Designing a minibinder against an archaeal acylphosphatase

A binder at this site faces a mixed chemical problem: greasy and aromatic side chains lie among charged groups and exposed loop backbone, and any polar group that gives up its water needs a new partner. The target is an acylphosphatase from the DPANN group, and the binder has 80 residues. All structures and binding outcomes here are computed predictions, not measurements.

Target sequence: MKSVKLIITGDVTLVGFRYFIRENAIKLNLKGYVRNIQDKVEVIFEGQEENVNKMIELCKKGPTFSKVTNVEINELNSQGFTTFEIR

Starting binder: MKVATIEIPIRASRRIFREVLERIDDSETPIAAKPKLSKRPGYVTIELKKPDGMSKEEAKEEFRRQFEELLEEVLEEERR

This is the structural model for those sequences.
Amino acid sequence: MKSVKLIITGDVTLVGFRYFIRENAIKLNLKGYVRNIQDKVEVIFEGQEENVNKMIELCKKGPTFSKVTNVEINELNSQGFTTFEIR
Amino acid sequence: MKVATIEIPIRASRRIFREVLERIDDSETPIAAKPKLSKRPGYVTIELKKPDGMSKEEAKEEFRRQFEELLEEVLEEERR
């Protein structure tokens, strides 16, 4: 079990980023949430370490119309999320 | 990836317009829509990014349909 928070910076809002993250979280069986904070994307997700690492790489790439310029990564203790939500 | 633009009359607050754009953004849609400053008073310019296989006119038509439908939904929610 690995839990992380990402702050994603760049041209990342109104480009389908939250939808992209939720769909991939479902596929990777990751729980947590994603939200926009002003012009950045904050996502917290947890699950199997291999899948957490895959999601990190997906977020570094972002969806088609995005331009990711930075990804800040912070490891967390397990949060106990049971769903993945767009907030 | 091609860019199209569309001008939408201002019929609601900035918060409501942003909410509608975010609902479109959270759906399964092939287009991205961002507001831009408009030189035309009373309007907002929406910049659309679309996939190469979709014409600019298809992107504009689909966005207009989604935007108008969701704007009505948001406005109705605000009145309740």

Each design makes substitutions in the baseline, the best binder so far, and is compared with it.

1. Problem: Binder Glu28, in a loop, rests against target Tyr19, while Lys49, on the third strand, pairs with target Asp11 and touches Phe65. What happens to binding with E28D+K49E? Solution: Predicted binding decreases sharply, and the baseline stays. No reliable pose emerges. Glu49 may repel Asp11, but its effect cannot be separated from that of Asp28.

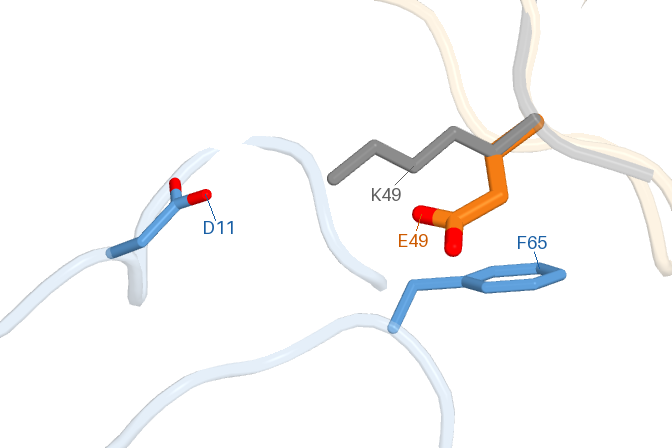
K49E near target Asp11 and Phe65, overlaid on the earlier pose, with the old side chain gray, the new one orange and target residues blue. Throughout, dashed lines are the polar contacts of just the one model drawn; the description keeps to bonds found in a majority of the models.

2. Problem: Binder loop residue Ile31 has no steady target contact, and third-strand Lys50 grazes target Phe65. Would I31F+K50F compromise the binder's hold? Solution: Unlikely; the predicted hold tightens, and this becomes the baseline. Both new rings only brush Phe65, so the contacts explain little, and neither substitution can be credited alone.

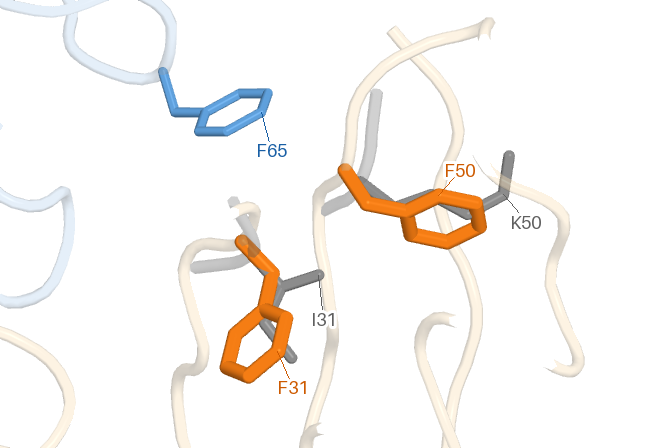
I31F and K50F with target Phe65.

3. Problem: Binder Glu28 lies against target Tyr19, and Pro35, on the second strand, skims target Leu14. How does binding shift, if at all, with E28F+P35T? Solution: It shifts far downward in the prediction, and the design is dropped. There is no dependable pose. The ring may crowd the loop, or losing proline may loosen the strand.

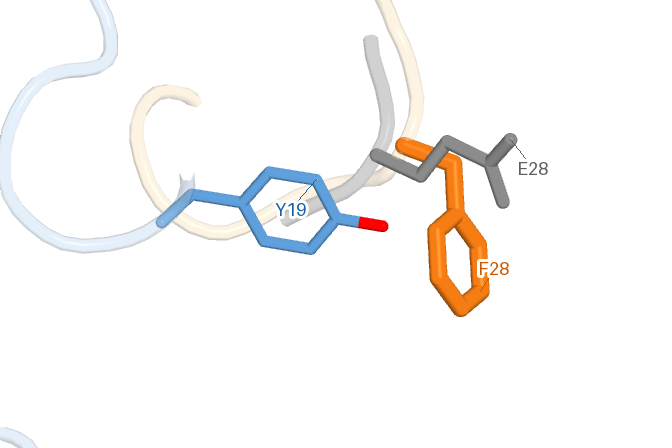
E28F near target Tyr19, overlaid on the earlier pose.

4. Problem: Suppose E28G alone removes the binder side chain that rests on target Tyr19. What happens to binding? Solution: Predicted binding increases, and E28G joins the baseline. Gly28 hardly reaches Tyr19, but binder Asp25 now packs against target Val15. A smaller, more flexible loop residue probably lets the neighboring helix settle more snugly.

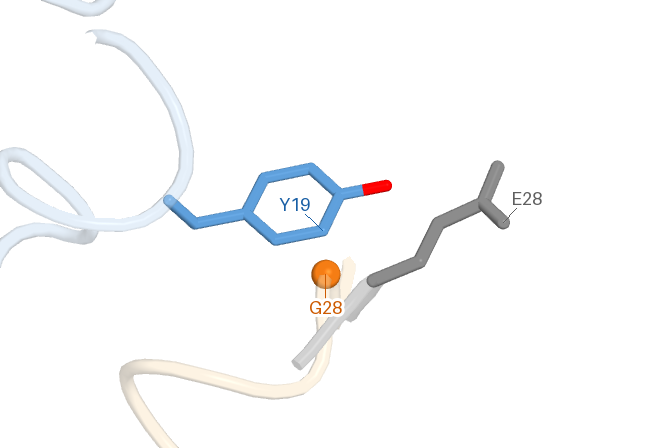
E28G with target Tyr19.

5. Problem: Binder Phe50 and the loop residue after it, Pro51, both graze target Phe65. Would F50W+P51R weaken the hold? Solution: Unlikely; the predicted hold stays about the same, and the baseline is kept. Trp50 remains peripheral, Arg51 lies against target Thr64 and Phe65, and binder Lys34 loses its packing on target Leu14. Gain and loss may cancel.

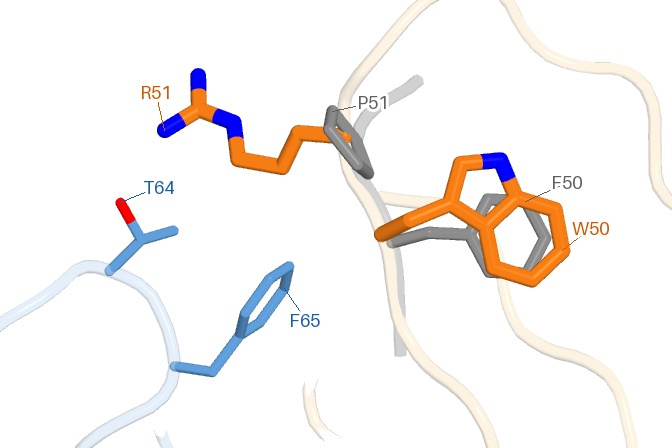
F50W and P51R with target Thr64 and Phe65.

6. Problem: Binder Glu22, in the first helix, forms a salt bridge with target Arg18. Second-strand Lys34 forms one with target Asp11 and packs against Leu14. How does binding shift with E22Q+K34W? Solution: Predicted binding falls steeply, so neither substitution is kept. No convincing pose is found. Removing two charge pairs is a plausible cause, as is tryptophan's bulk.

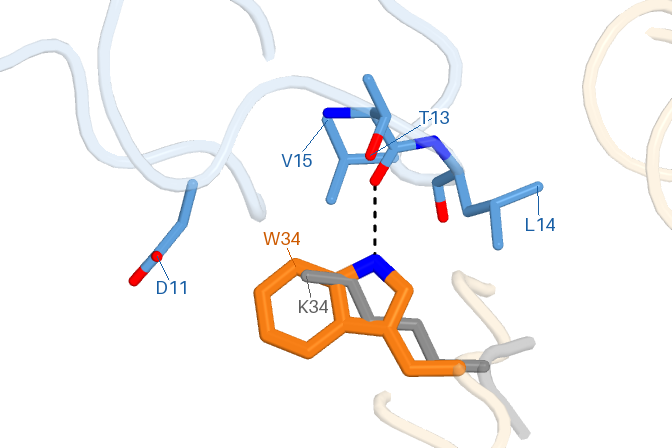
K34W with target Asp11, Thr13, Leu14 and Val15.

7. Problem: Binder Gly28 makes only glancing contact with target Tyr19. What happens to binding with G28F? Solution: Predicted binding decreases sharply, and glycine stays. The ring does pack against Tyr19, but binder Asp25 loses its contact with target Val15. Bulk here seems to disturb the fit next door, which could also account for design 3.

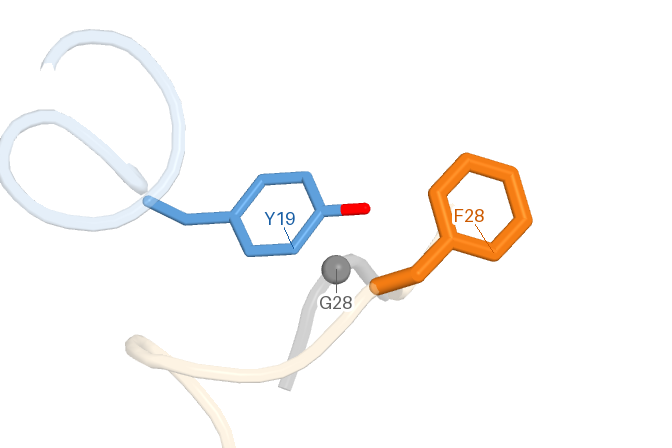
G28F with target Tyr19.

8. Problem: Binder Glu22 pairs with target Arg18, and Phe31 brushes target Phe65. Would E22D+F31Q compromise the hold? Solution: Yes, severely in the prediction, and the baseline stands. The binder has no reliable placement. Aspartate keeps the charge but may lack the reach, while glutamine puts a polar group in place of a ring; either could be responsible.

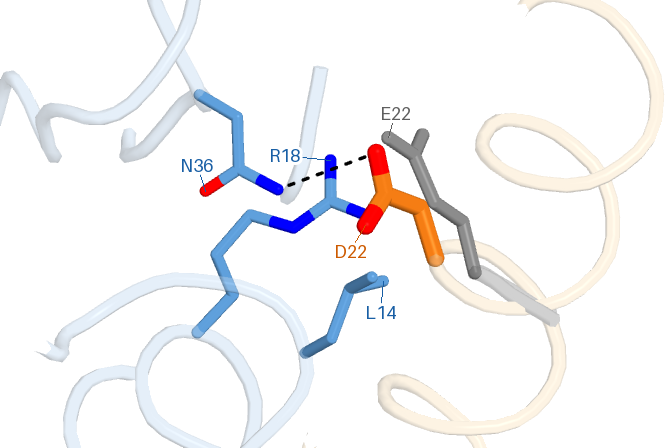
E22D with target Leu14, Arg18 and Asn36.

9. Problem: Binder loop residue Pro30 just reaches target Phe65. How does binding shift with P30M? Solution: The predicted shift is downward, and proline is retained. Met30 finds no steady partner. Binder Glu22 trades its salt bridge with target Arg18 for a hydrogen bond to Asn36, binder Arg18 hydrogen-bonds to target Thr13, and binder Leu21 meets target Leu14. Binder Asp25 and Ala32 lose their packing on target Val15 and Phe65, respectively. Such scattered changes suggest that proline holds the loop in shape.

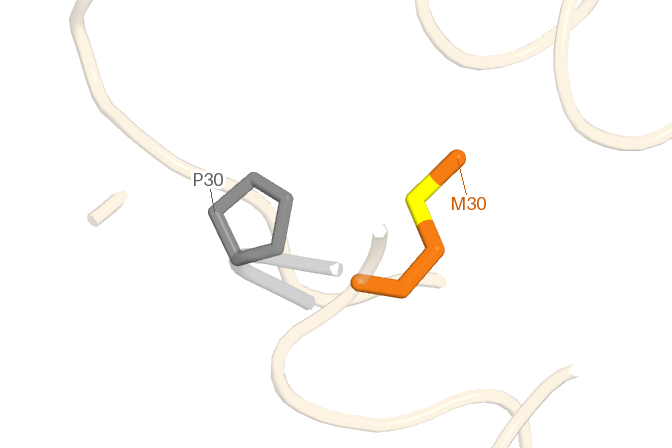
P30M, with no target residue close enough to be drawn.

10. Problem: Binder Asp26, in the first helix, pairs with target Arg18 and touches Ile86. What happens to binding with D26N? Solution: Predicted binding decreases, so aspartate stays. Asn26 keeps the Ile86 contact but loses the salt bridge. Binder Asp25 pairs with target Arg18 instead and gives up packing on Val15, which binder Ala32 now touches, while binder Arg18 leaves target Leu14. Since the size barely changes, the missing charge is the likely cause.

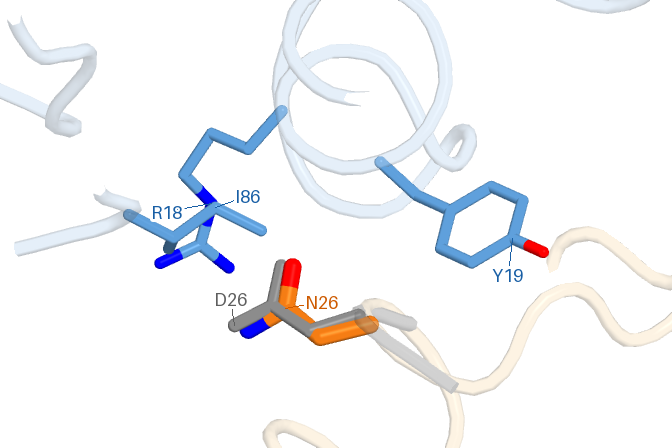
D26N with target Arg18, Tyr19 and Ile86.

11. Problem: Binder Asp25, in the first helix, packs against target Leu14 and Val15 and hydrogen-bonds to the backbone of Val15 and Gly16. Would D25L loosen the hold? Solution: Yes, the predicted loss is large, and the design is set aside. Leu25 retains only the Leu14 contact. Binder Ala32 gains packing on target Val15, and Ala33 a backbone hydrogen bond with Leu14, but these apparently cannot replace a carboxylate accepting bonds from the loop's NH groups.

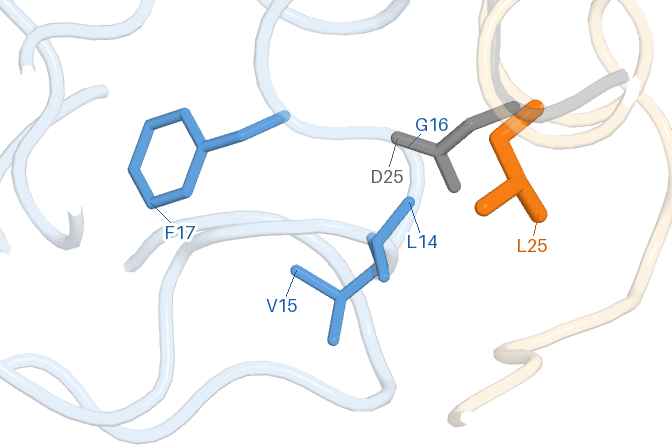
D25L with target Leu14, Val15, Gly16 and Phe17.

12. Problem: In the current baseline, binder Lys49 lies against target Phe65 without its earlier salt bridge to Asp11. How does binding shift with K49L? Solution: Predicted binding hardly shifts, and the baseline is unchanged. Leu49 also packs on Phe65, and binder Pro35 gains contact with target Leu14. Lysine's hydrocarbon stem probably matters more here than its charge.

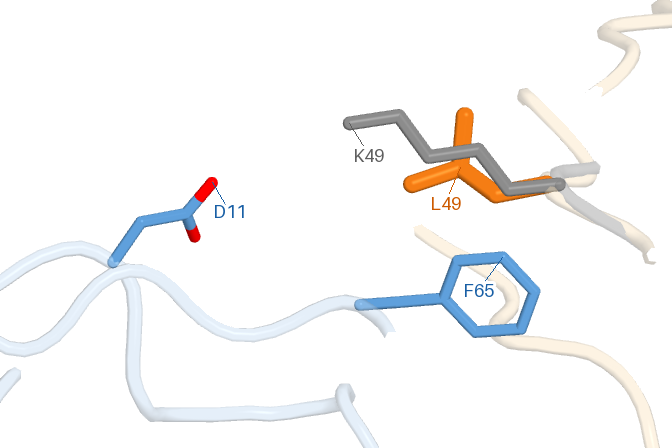
K49L with target Asp11 and Phe65.

13. Problem: Binder Lys34 pairs with target Asp11 and rests on Leu14, which binder Pro35 grazes. What happens to binding with K34Q+P35L? Solution: Predicted binding decreases, and both are discarded. Gln34 keeps the Leu14 contact but exchanges the salt bridge for a hydrogen bond to the backbone of target Thr13. Leu35 has no steady contact, while binder Leu21 and Ala32 gain packing on target Leu14 and Val15, respectively. The lost charge pair, the lost proline or both may be to blame.

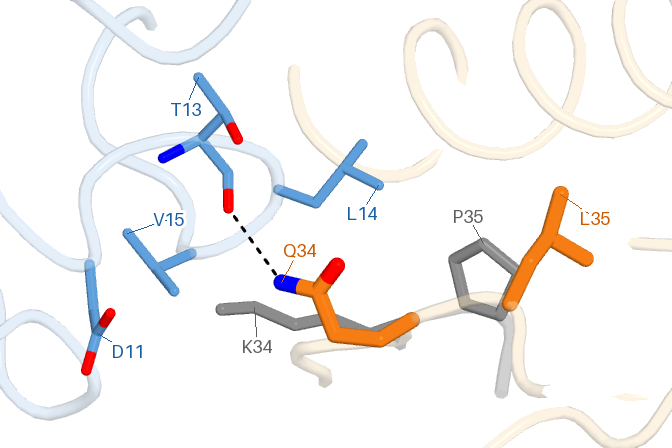
K34Q and P35L with target Asp11, Thr13, Leu14 and Val15.

14. Problem: Binder Gly28 skims target Tyr19, and Lys34 contacts target Asp11 and Leu14. Would G28M+K34E compromise the hold? Solution: Yes, the predicted hold weakens greatly, and the baseline remains. No trustworthy pose results. Glu34 would set like charges together at Asp11, and methionine returns bulk to position 28, so both are suspects.

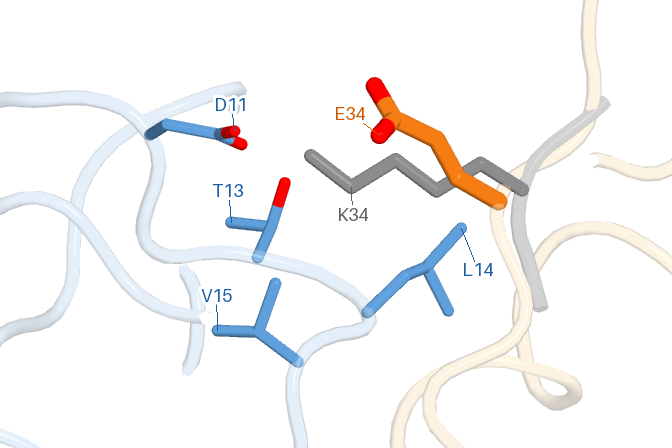
K34E near target Asp11, Thr13, Leu14 and Val15, overlaid on the earlier pose.

15. Problem: Binder Phe31 and Pro35 lightly touch target Phe65 and Leu14, respectively. How does binding shift with F31I+P35A? Solution: It shifts far downward in the prediction, and neither is carried forward. Neither new residue contacts the target steadily, and binder Asp25 stops packing on target Val15. These small changes hardly explain so large a drop; the original residues may support the binder's own shape.

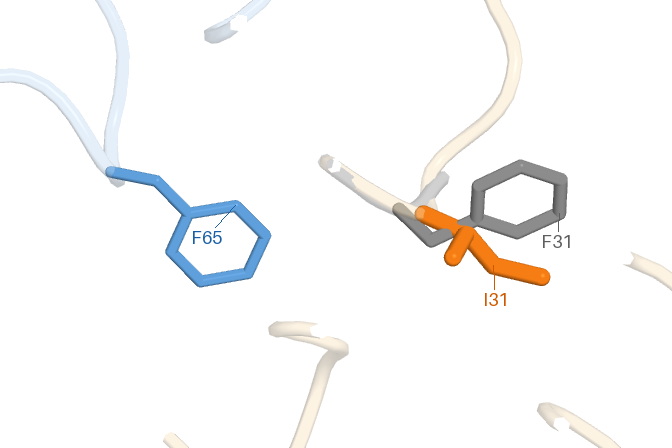
F31I with target Phe65.

16. Problem: Binder Arg18, in the first helix, packs on target Leu14, while Asp25 contacts Leu14 and Val15 and bonds to the Val15 and Gly16 backbone. What happens to binding with R18I+D25T? Solution: Predicted binding decreases sharply, and the design is dropped. Ile18 only brushes Leu14, and Thr25 keeps just its Leu14 packing. Binder Glu22 and Ala33 gain contacts with Leu14, and Ala32 with Val15. The missing Asp25 hydrogen bonds echo design 11, though R18I may contribute.

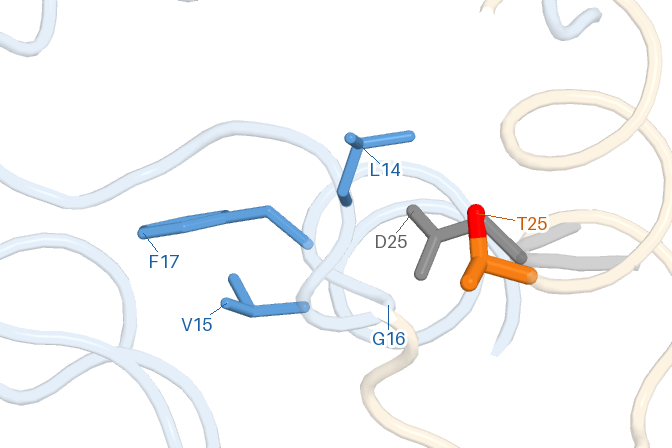
D25T with target Leu14, Val15, Gly16 and Phe17.

17. Problem: On the binder's second strand, Ala32 packs against target Phe65 and Ala33 grazes Leu14. Would A32G+A33I weaken the hold? Solution: Yes, a weaker hold is predicted, and both alanines stay. Gly32 only skims target Leu14, Val15 and Phe65. Ile33 packs on Leu14 and bonds to its backbone, and binder Leu21 and Asp25 also gain Leu14 contacts. However, Asp25 loses its Val15 packing, and binder Lys34 loses both Asp11 and Leu14. The strand seems to settle differently, at a net cost.

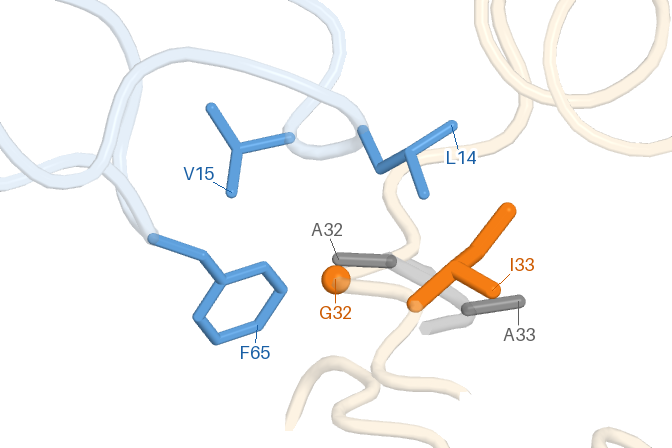
A32G and A33I with target Leu14, Val15 and Phe65.

18. Problem: Binder Leu21, in the first helix, is only just in touch with target Leu14. How does binding shift with L21K? Solution: Predicted binding drops steeply, and leucine stays. No dependable pose remains. So light a contact explains little, but a charge may be poorly tolerated beside greasy Leu14 or within the binder's own packing.

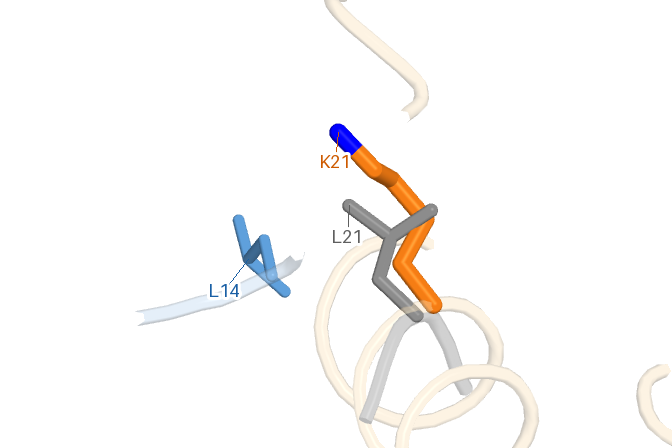
L21K with target Leu14.

19. Problem: Binder Asp25 sits against target Leu14 and Val15, hydrogen-bonded to the Val15 and Gly16 backbone. What happens to binding with D25N? Solution: Predicted binding decreases sharply, and the baseline holds. The complex has no reliable pose. Asparagine is nearly the same shape but neutral, with one accepting oxygen replaced by a donor. Together with the leucine and threonine variants, this suggests that the loop needs the carboxylate itself.

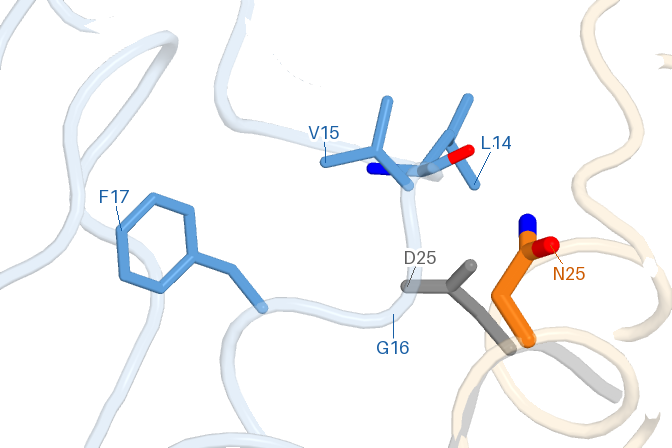
D25N with target Leu14, Val15, Gly16 and Phe17.

The best binder overall is design 4, which carries E28G+I31F+K50F. Its predicted binding is far better than that of the starting design, and its interface is modelled with confidence.

Final binder: MKVATIEIPIRASRRIFREVLERIDDSGTPFAAKPKLSKRPGYVTIELKFPDGMSKEEAKEEFRRQFEELLEEVLEEERR

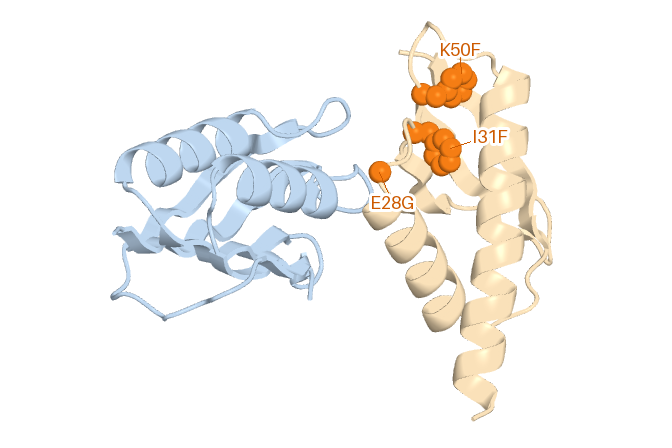
The final complex, with the target pale blue, the binder pale orange and the side chains that differ from the start as orange spheres.

For this target, the predictions favor an aspartate at binder position 25, bonded to the backbone of target Val15 and Gly16, with acids at 22 and 26 facing target Arg18. Lysine at 34 suits target Asp11, although it is changed only alongside other residues. Hydrocarbon surface completes the interface: binder Arg18 and Lys34 lie against target Leu14, and binder Met1, Ala32 and either lysine or leucine at 49 lie against target Phe65.

Around these contacts, the predictions favor glycine at binder position 28, leucine at 21, proline at 30 and, less certainly, at 35, and the phenylalanines at 31 and 50 as a pair. They argue against neutralizing binder Asp25 or Asp26, adding bulk at 28, putting lysine at 21 and, more tentatively, placing acids near target Asp11. New contacts that come at the expense of the charged ones bring no predicted benefit.